# Substitutions in a minibinder against protoporphyrinogen IX dehydrogenase

The starting design was a 65-residue minibinder that laid two helices and their connecting loop against protoporphyrinogen IX dehydrogenase [quinone] from Pseudomonadota. All structures and binding outcomes described here were computed, not measured.

Target sequence: MNELLICHATHDGLSRRIAERVAEHPAILGLSCCRYDLAVAPPDVERLEEAAAVVLVAAVRYGHHLPAAESFVQRHRDLLARKPVALASVNLVARKPGRDTPDGNPYLRKWLARHRLNPAVATAFAGALDYARHGWLDRLMIRAIMRMTGGPTDPASRIEYTDWARVGAFAEQCAALARTASAQRLRI

Starting binder sequence: QSRRERRAEREAKIAELREIYAEMSREIRAEGERTGDGQAEEGLRLLTKIAENLMRFYLEELEDD

Binder helix 1 ran along the target helix spanning Trp136 to Thr149, combining hydrophobic packing with salt bridges to Arg143 and Arg147. The loop sat beside target Trp136, and helix 2 stretched from target Tyr62 past Met148 to Pro106, Arg99 and Arg109. Every residue named here with a number of 62 or higher belongs to the target, and the rest to the binder. Each variant was compared with its parent, the best design at that point.

## G32A

Binder Gly32, in helix 1, only grazed target Trp136. Following G32A, the complex was predicted to be more stable. The new methyl group rested against the indole ring, and alanine also favors a helix more than glycine does, so both effects probably helped. Elsewhere, Ile28 left Trp136, and Tyr58 gained a hydrogen bond to the backbone of target Met148. G32A was carried forward.

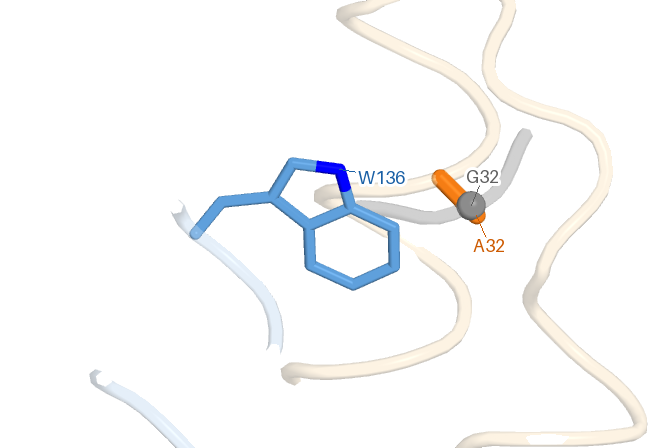
G32A beside target Trp136, with the old side chain in gray, the new one in orange and the target in blue. Throughout, dashed lines are the polar contacts of just the one model drawn; a bond that most other predictions lack is treated as absent in the text.

## E23R/F57I/Y58Q

Binder Glu23 formed a salt bridge with target Arg147, Phe57 lay across Arg99, Gly104, Asn105, Pro106 and Arg109, and Tyr58 bonded to the Met148 backbone. Given E23R/F57I/Y58Q, the binder was expected to bind far worse. Gln58 kept the hydrogen bond, but Arg23 faced another positive charge and Ile57 reached only Pro106. Repulsion and lost packing were plausible causes, though their shares could not be separated.

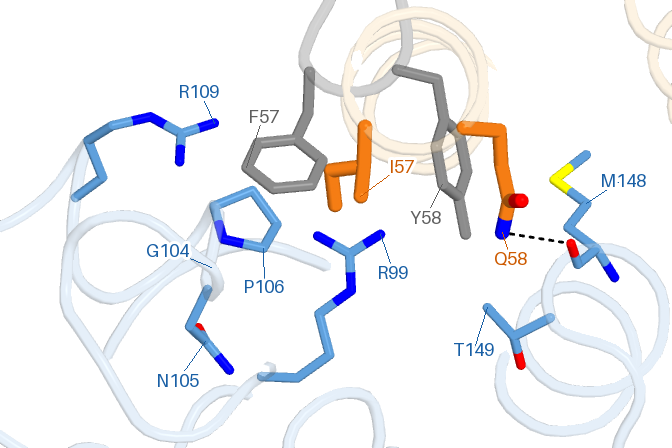
F57I and Y58Q near target Arg99, Pro106, Arg109 and Met148.

## D37S/E42R

Binder Asp37, in the loop, touched and hydrogen-bonded to target Trp136, while Glu42 in helix 2 had no lasting partner. For variant D37S/E42R, predicted affinity was higher than the parent's. Ser37 stayed against Trp136 without the hydrogen bond, and Arg42 merely brushed Tyr62 and Leu137, so the contacts did not explain the gain. Both substitutions joined the parent.

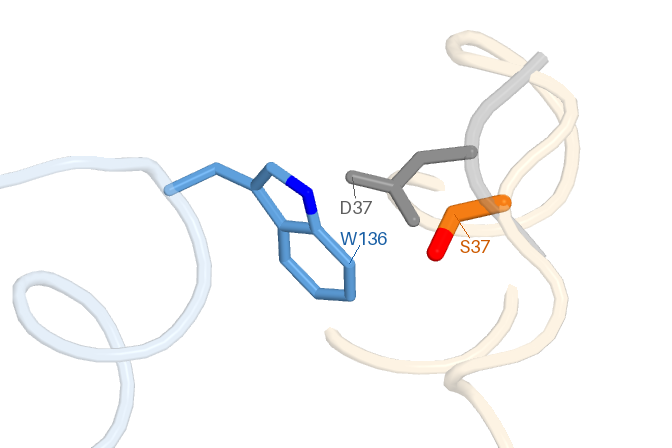
D37S beside target Trp136.

## Y58I

Consider Y58I, at the helix 2 tyrosine that hydrogen-bonded to the backbone of target Met148. It hurt predicted binding greatly. Ile58 made no lasting target contact, Leu54 slipped off Pro106, and Arg56 came near the like-charged Lys110. Isoleucine is shorter and has no side-chain donor, so the loss of a polar anchor was a likely cause.

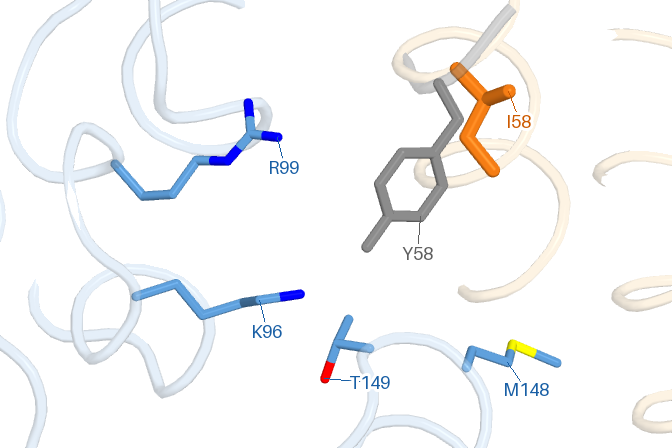
Y58I near target Lys96, Arg99, Met148 and Thr149.

## M24I/F57M

Binder Met24, in helix 1, rested on target Leu140 and Ala144, and Phe57 covered the patch around Pro106. Following M24I/F57M, the modelled complex was less stable. Ile24 touched Arg143 and Ala144, while Met57 retained only Arg99 and Pro106. Ile50 also lost Tyr62, and Leu54 lost Pro106. Poorer packing may have been responsible, but neither substitution could be singled out.

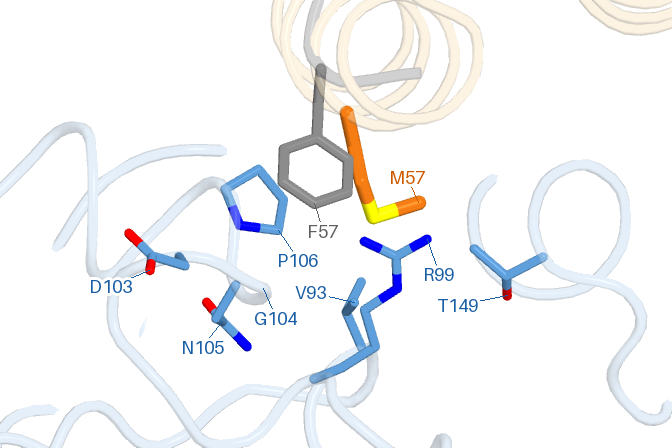
F57M among target Arg99, Gly104, Asn105 and Pro106.

## Y21H/L46I

Binder Tyr21, in helix 1, lightly touched target Met148, and Leu46, in helix 2, leaned on Tyr62. With Y21H/L46I, the binder was expected to bind worse. His21 remained marginal, and Ile46 added Met141 to its contact with Tyr62. However, the Tyr58 hydrogen bond disappeared, which may have outweighed the extra packing.

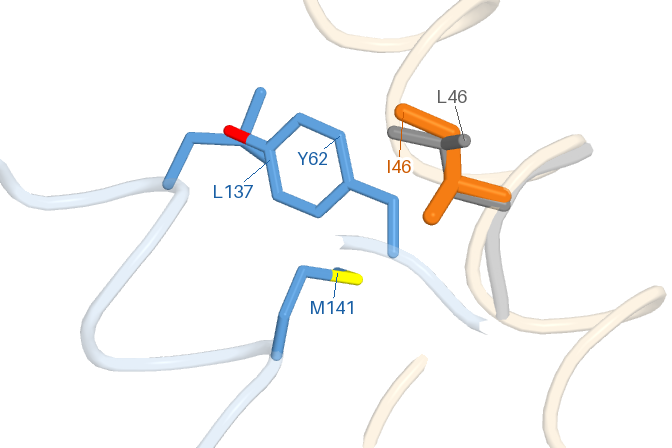
L46I near target Tyr62, Leu137 and Met141.

## A32M/L54N

Binder Ala32 sat against target Trp136, and Leu54, in helix 2, nestled among Pro106, Met148 and Thr149. Variant A32M/L54N had far lower predicted affinity than the parent. Met32 found no stable contact, Ser37 also lost Trp136, and Asn54 only skimmed its surroundings. Methionine may have been too long for its site, and a small polar amide was probably a poor substitute for leucine in a largely hydrophobic hollow.

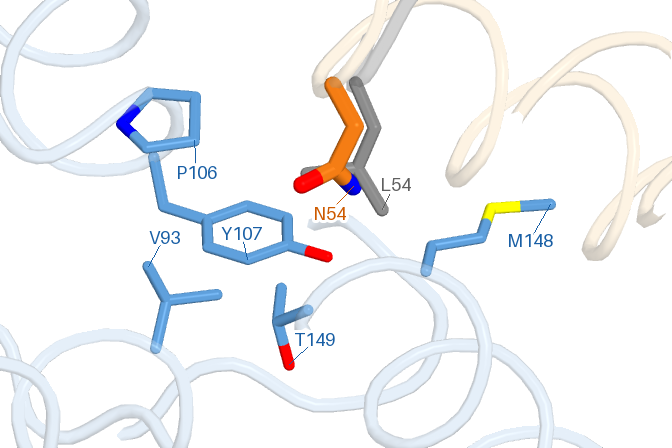
L54N among target Val93, Pro106, Tyr107, Met148 and Thr149.

## L47F/E60K

Take L47F/E60K, both in helix 2, where Leu47 grazed target Met141, Ala144 and Met148, and Glu60 formed a salt bridge with Arg109. The pair sharply weakened predicted binding. Phe47 pressed on Met141 and Ala144, Lys60 placed a positive charge beside Arg109, and Leu54 lost Pro106 and Thr149. Repulsion, a bulky ring shifting the helix, or both could have accounted for this.

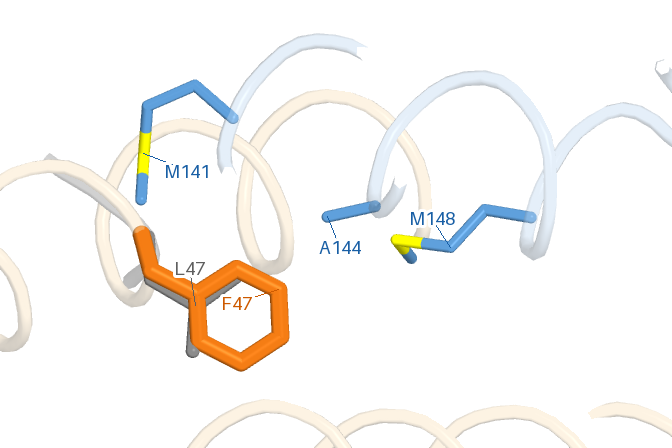
L47F near target Met141, Ala144 and Met148.

## I20D/E31Y/A32I

In binder helix 1, Ile20 lay on target Arg147 and Met148, while Glu31 and Ala32 touched Trp136. Following I20D/E31Y/A32I, the complex was predicted to be far less stable. The binder could not be placed reliably, leaving no contacts to interpret. Burying a carboxylate near Met148 or crowding Trp136 were only chemical guesses at the cause.

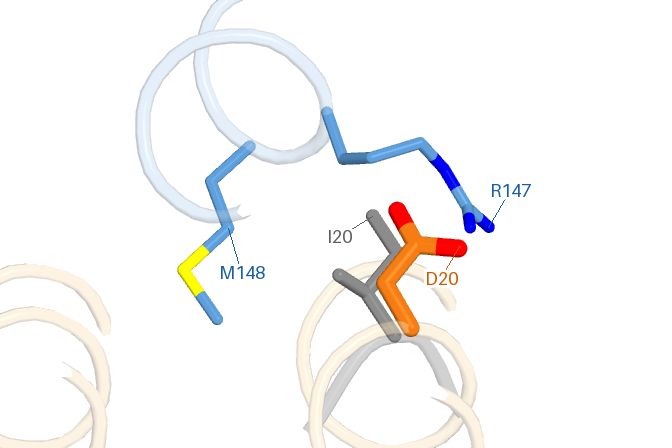
I20D near target Arg147 and Met148, with the variant laid onto the parent's pose.

## T35M/S37I/I50L

Binder Thr35 brushed target Trp136, Ser37 rested on it, and Ile50 in helix 2 contacted Tyr62, Met141 and Ile145. Given T35M/S37I/I50L, the binder was expected to bind much worse. Its position on the target was too uncertain to reveal why. Larger side chains around the loop or altered branching at position 50 might have spoiled the fit.

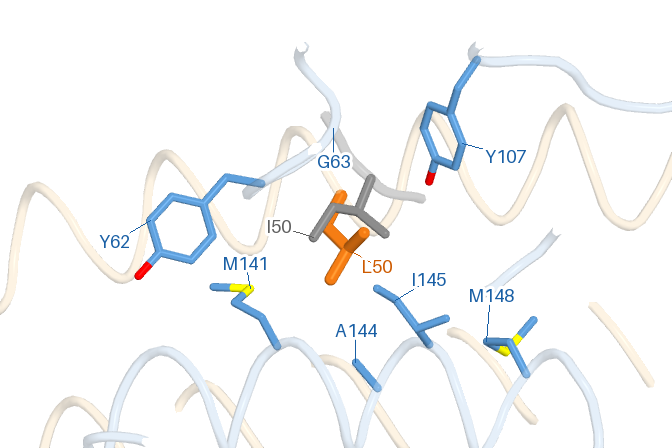
I50L near target Tyr62, Tyr107, Met141 and Ile145.

## Y21N/L46I

Binder Tyr21 lay at the edge of target Met148, and Leu46 against Tyr62. For variant Y21N/L46I, computed affinity was lower than the parent's. Asn21 scarcely reached Met148 and Ile46 added Met141, but Tyr58 again lost its hydrogen bond, and Leu54 left Pro106. This resembled Y21H/L46I, yet both variants removed Tyr21 as well as Leu46, so either replacement could have been responsible.

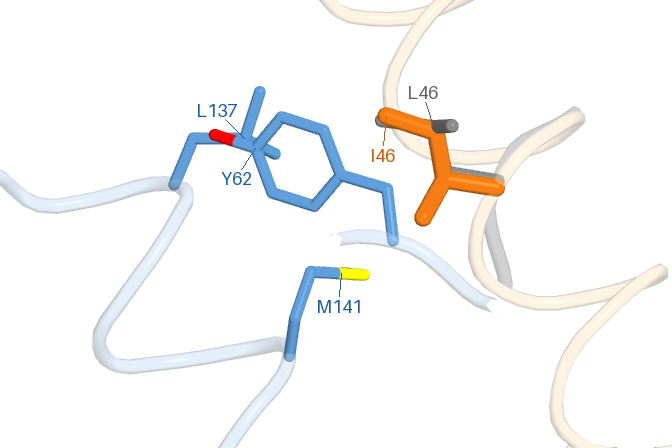
L46I beside target Tyr62, Leu137 and Met141.

## K49R/N53D/L54F

Consider K49R/N53D/L54F, along binder helix 2. Lys49 just reached target His64, Asn53 skimmed Pro106, Tyr107 and Lys110, and Leu54 contacted Pro106, Met148 and Thr149. Together the substitutions helped predicted binding.

Arg49 hydrogen-bonded to His64 and the Tyr62 backbone, and Asp53 formed a salt bridge with Lys110. Phe54 kept leucine's partners and added Val93, Tyr107 and Ile145, although Ile50 lost Tyr62. A better-filled hollow with complementary polar groups nearby probably explained the gain, but no substitution was tested alone. All three joined the parent.

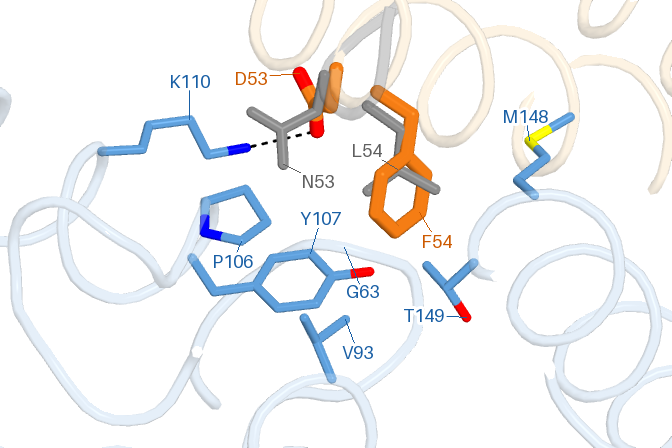
L54F and N53D among target Val93, Pro106, Tyr107, Lys110 and Met148.

## E60H

Binder Glu60 lay against target Arg109 and formed a salt bridge with it. Following E60H, the modelled complex was about equally stable. His60 preserved the packing and hydrogen-bonded to Arg109, suggesting that a neutral acceptor could stand in for the negative charge. The parent kept Glu60.

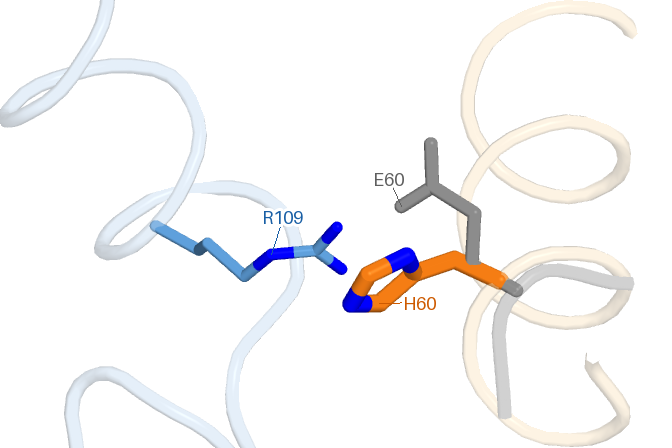
E60H beside target Arg109.

## F57M

Binder Phe57 spanned target Arg99, Gly104, Asn105, Pro106 and Arg109. Given F57M alone, the binder was expected to bind about as well as before. Met57 touched just Arg99 and Pro106, which apparently sufficed. This cast suspicion on M24I in the earlier pair, although the parent had since changed and Phe54 might have cushioned the loss. Phe57 was retained.

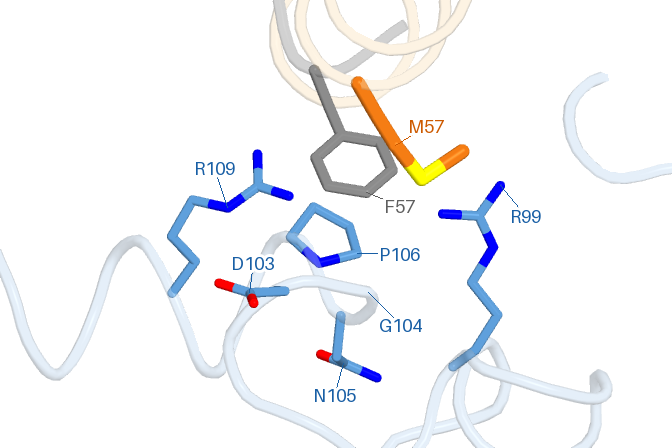
F57M near target Arg99, Gly104, Asn105, Pro106 and Arg109.

## K13E

Binder Lys13, in helix 1, had no persistent target contact. Variant K13E had lower predicted affinity than the parent. Glu13 had no partner either, while Met24 lost Arg143 and Phe57 lost Arg99. Direct contacts at position 13 did not explain the result, and the effect may have been indirect.

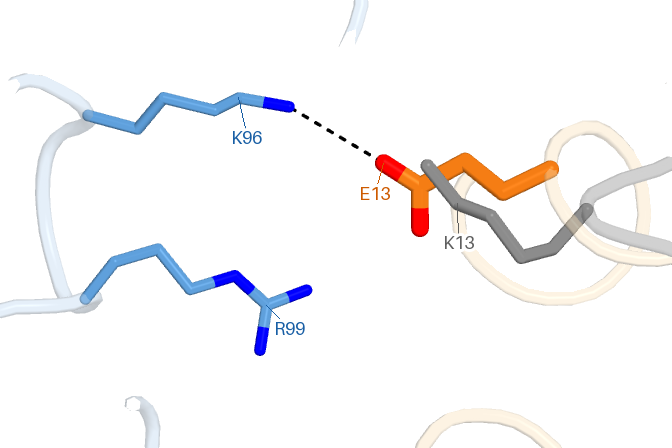
K13E with target Lys96 and Arg99, the parent laid onto the variant's pose.

## L46R/F57E

Take L46R/F57E, where binder Leu46 contacted target Tyr62 and Met141, and Phe57 covered the Pro106 patch. The pair hurt predicted binding severely. Arg46 kept only Tyr62, and Glu57 traded its packing for a salt bridge with Arg99, while Glu61 lost its own bridge to that residue. The Tyr58 hydrogen bond also vanished. Charges probably suited these packing sites poorly, and the new bridge merely replaced an old one.

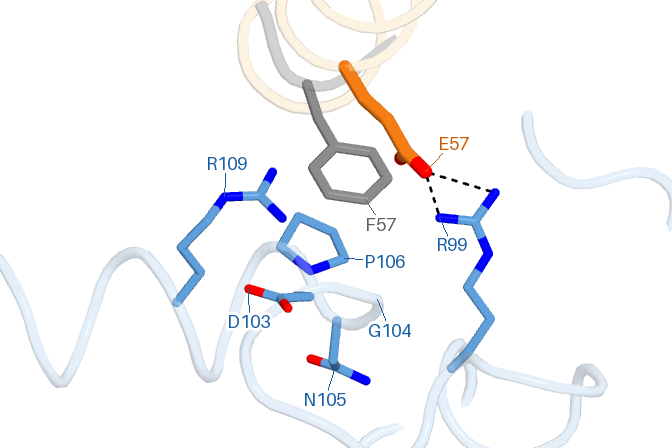
F57E near target Arg99, Gly104, Asn105, Pro106 and Arg109.

## The resulting design: G32A/D37S/E42R/K49R/N53D/L54F

The best design carried these six substitutions and was predicted to bind far better than the start, with a confidently modelled interface.

Final binder sequence: QSRRERRAEREAKIAELREIYAEMSREIRAEAERTGSGQAERGLRLLTRIAEDFMRFYLEELEDD

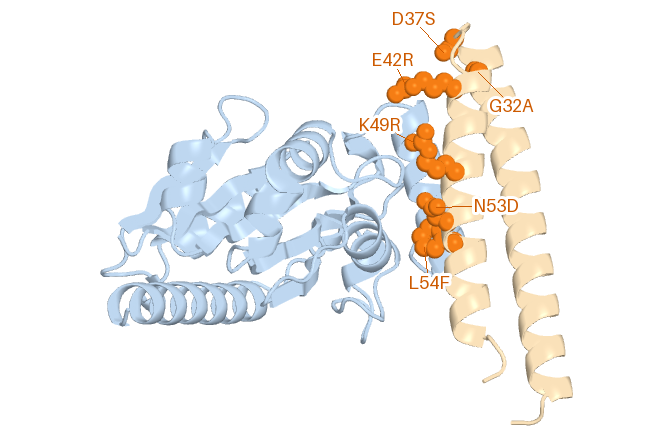
The final complex, with the target in pale blue, the binder in pale orange and side chains that differ from the start as orange spheres.

## What the predictions favored

The predictions favored a hydrophobic center, with binder Leu17, Ile20, Met24, Ile28, Leu46, Ile50 and Ala51 covering the target helix from Leu140 to Met148. The best design placed a large aromatic at position 54, between target Pro106 and Met148, and small side chains at 32 and 37 against Trp136. Position 57 suited phenylalanine or, in the final background, methionine.

Around that center, the favored polar groups matched their target partners: Arg49 with His64 and the Tyr62 backbone, Asp53 with Lys110, and Tyr58 with the Met148 backbone. Glutamates at 23, 27 and 61 faced target arginines, and position 60 accepted glutamate or histidine.

Single substitutions argued against isoleucine at 58 and glutamate at 13. Combined substitutions argued, less certainly, against positive charges facing target Arg147 or Arg109, polar or charged residues at 20, 46, 54 and 57, extra bulk at 47 or around Trp136, and replacing Tyr21 and Leu46 together.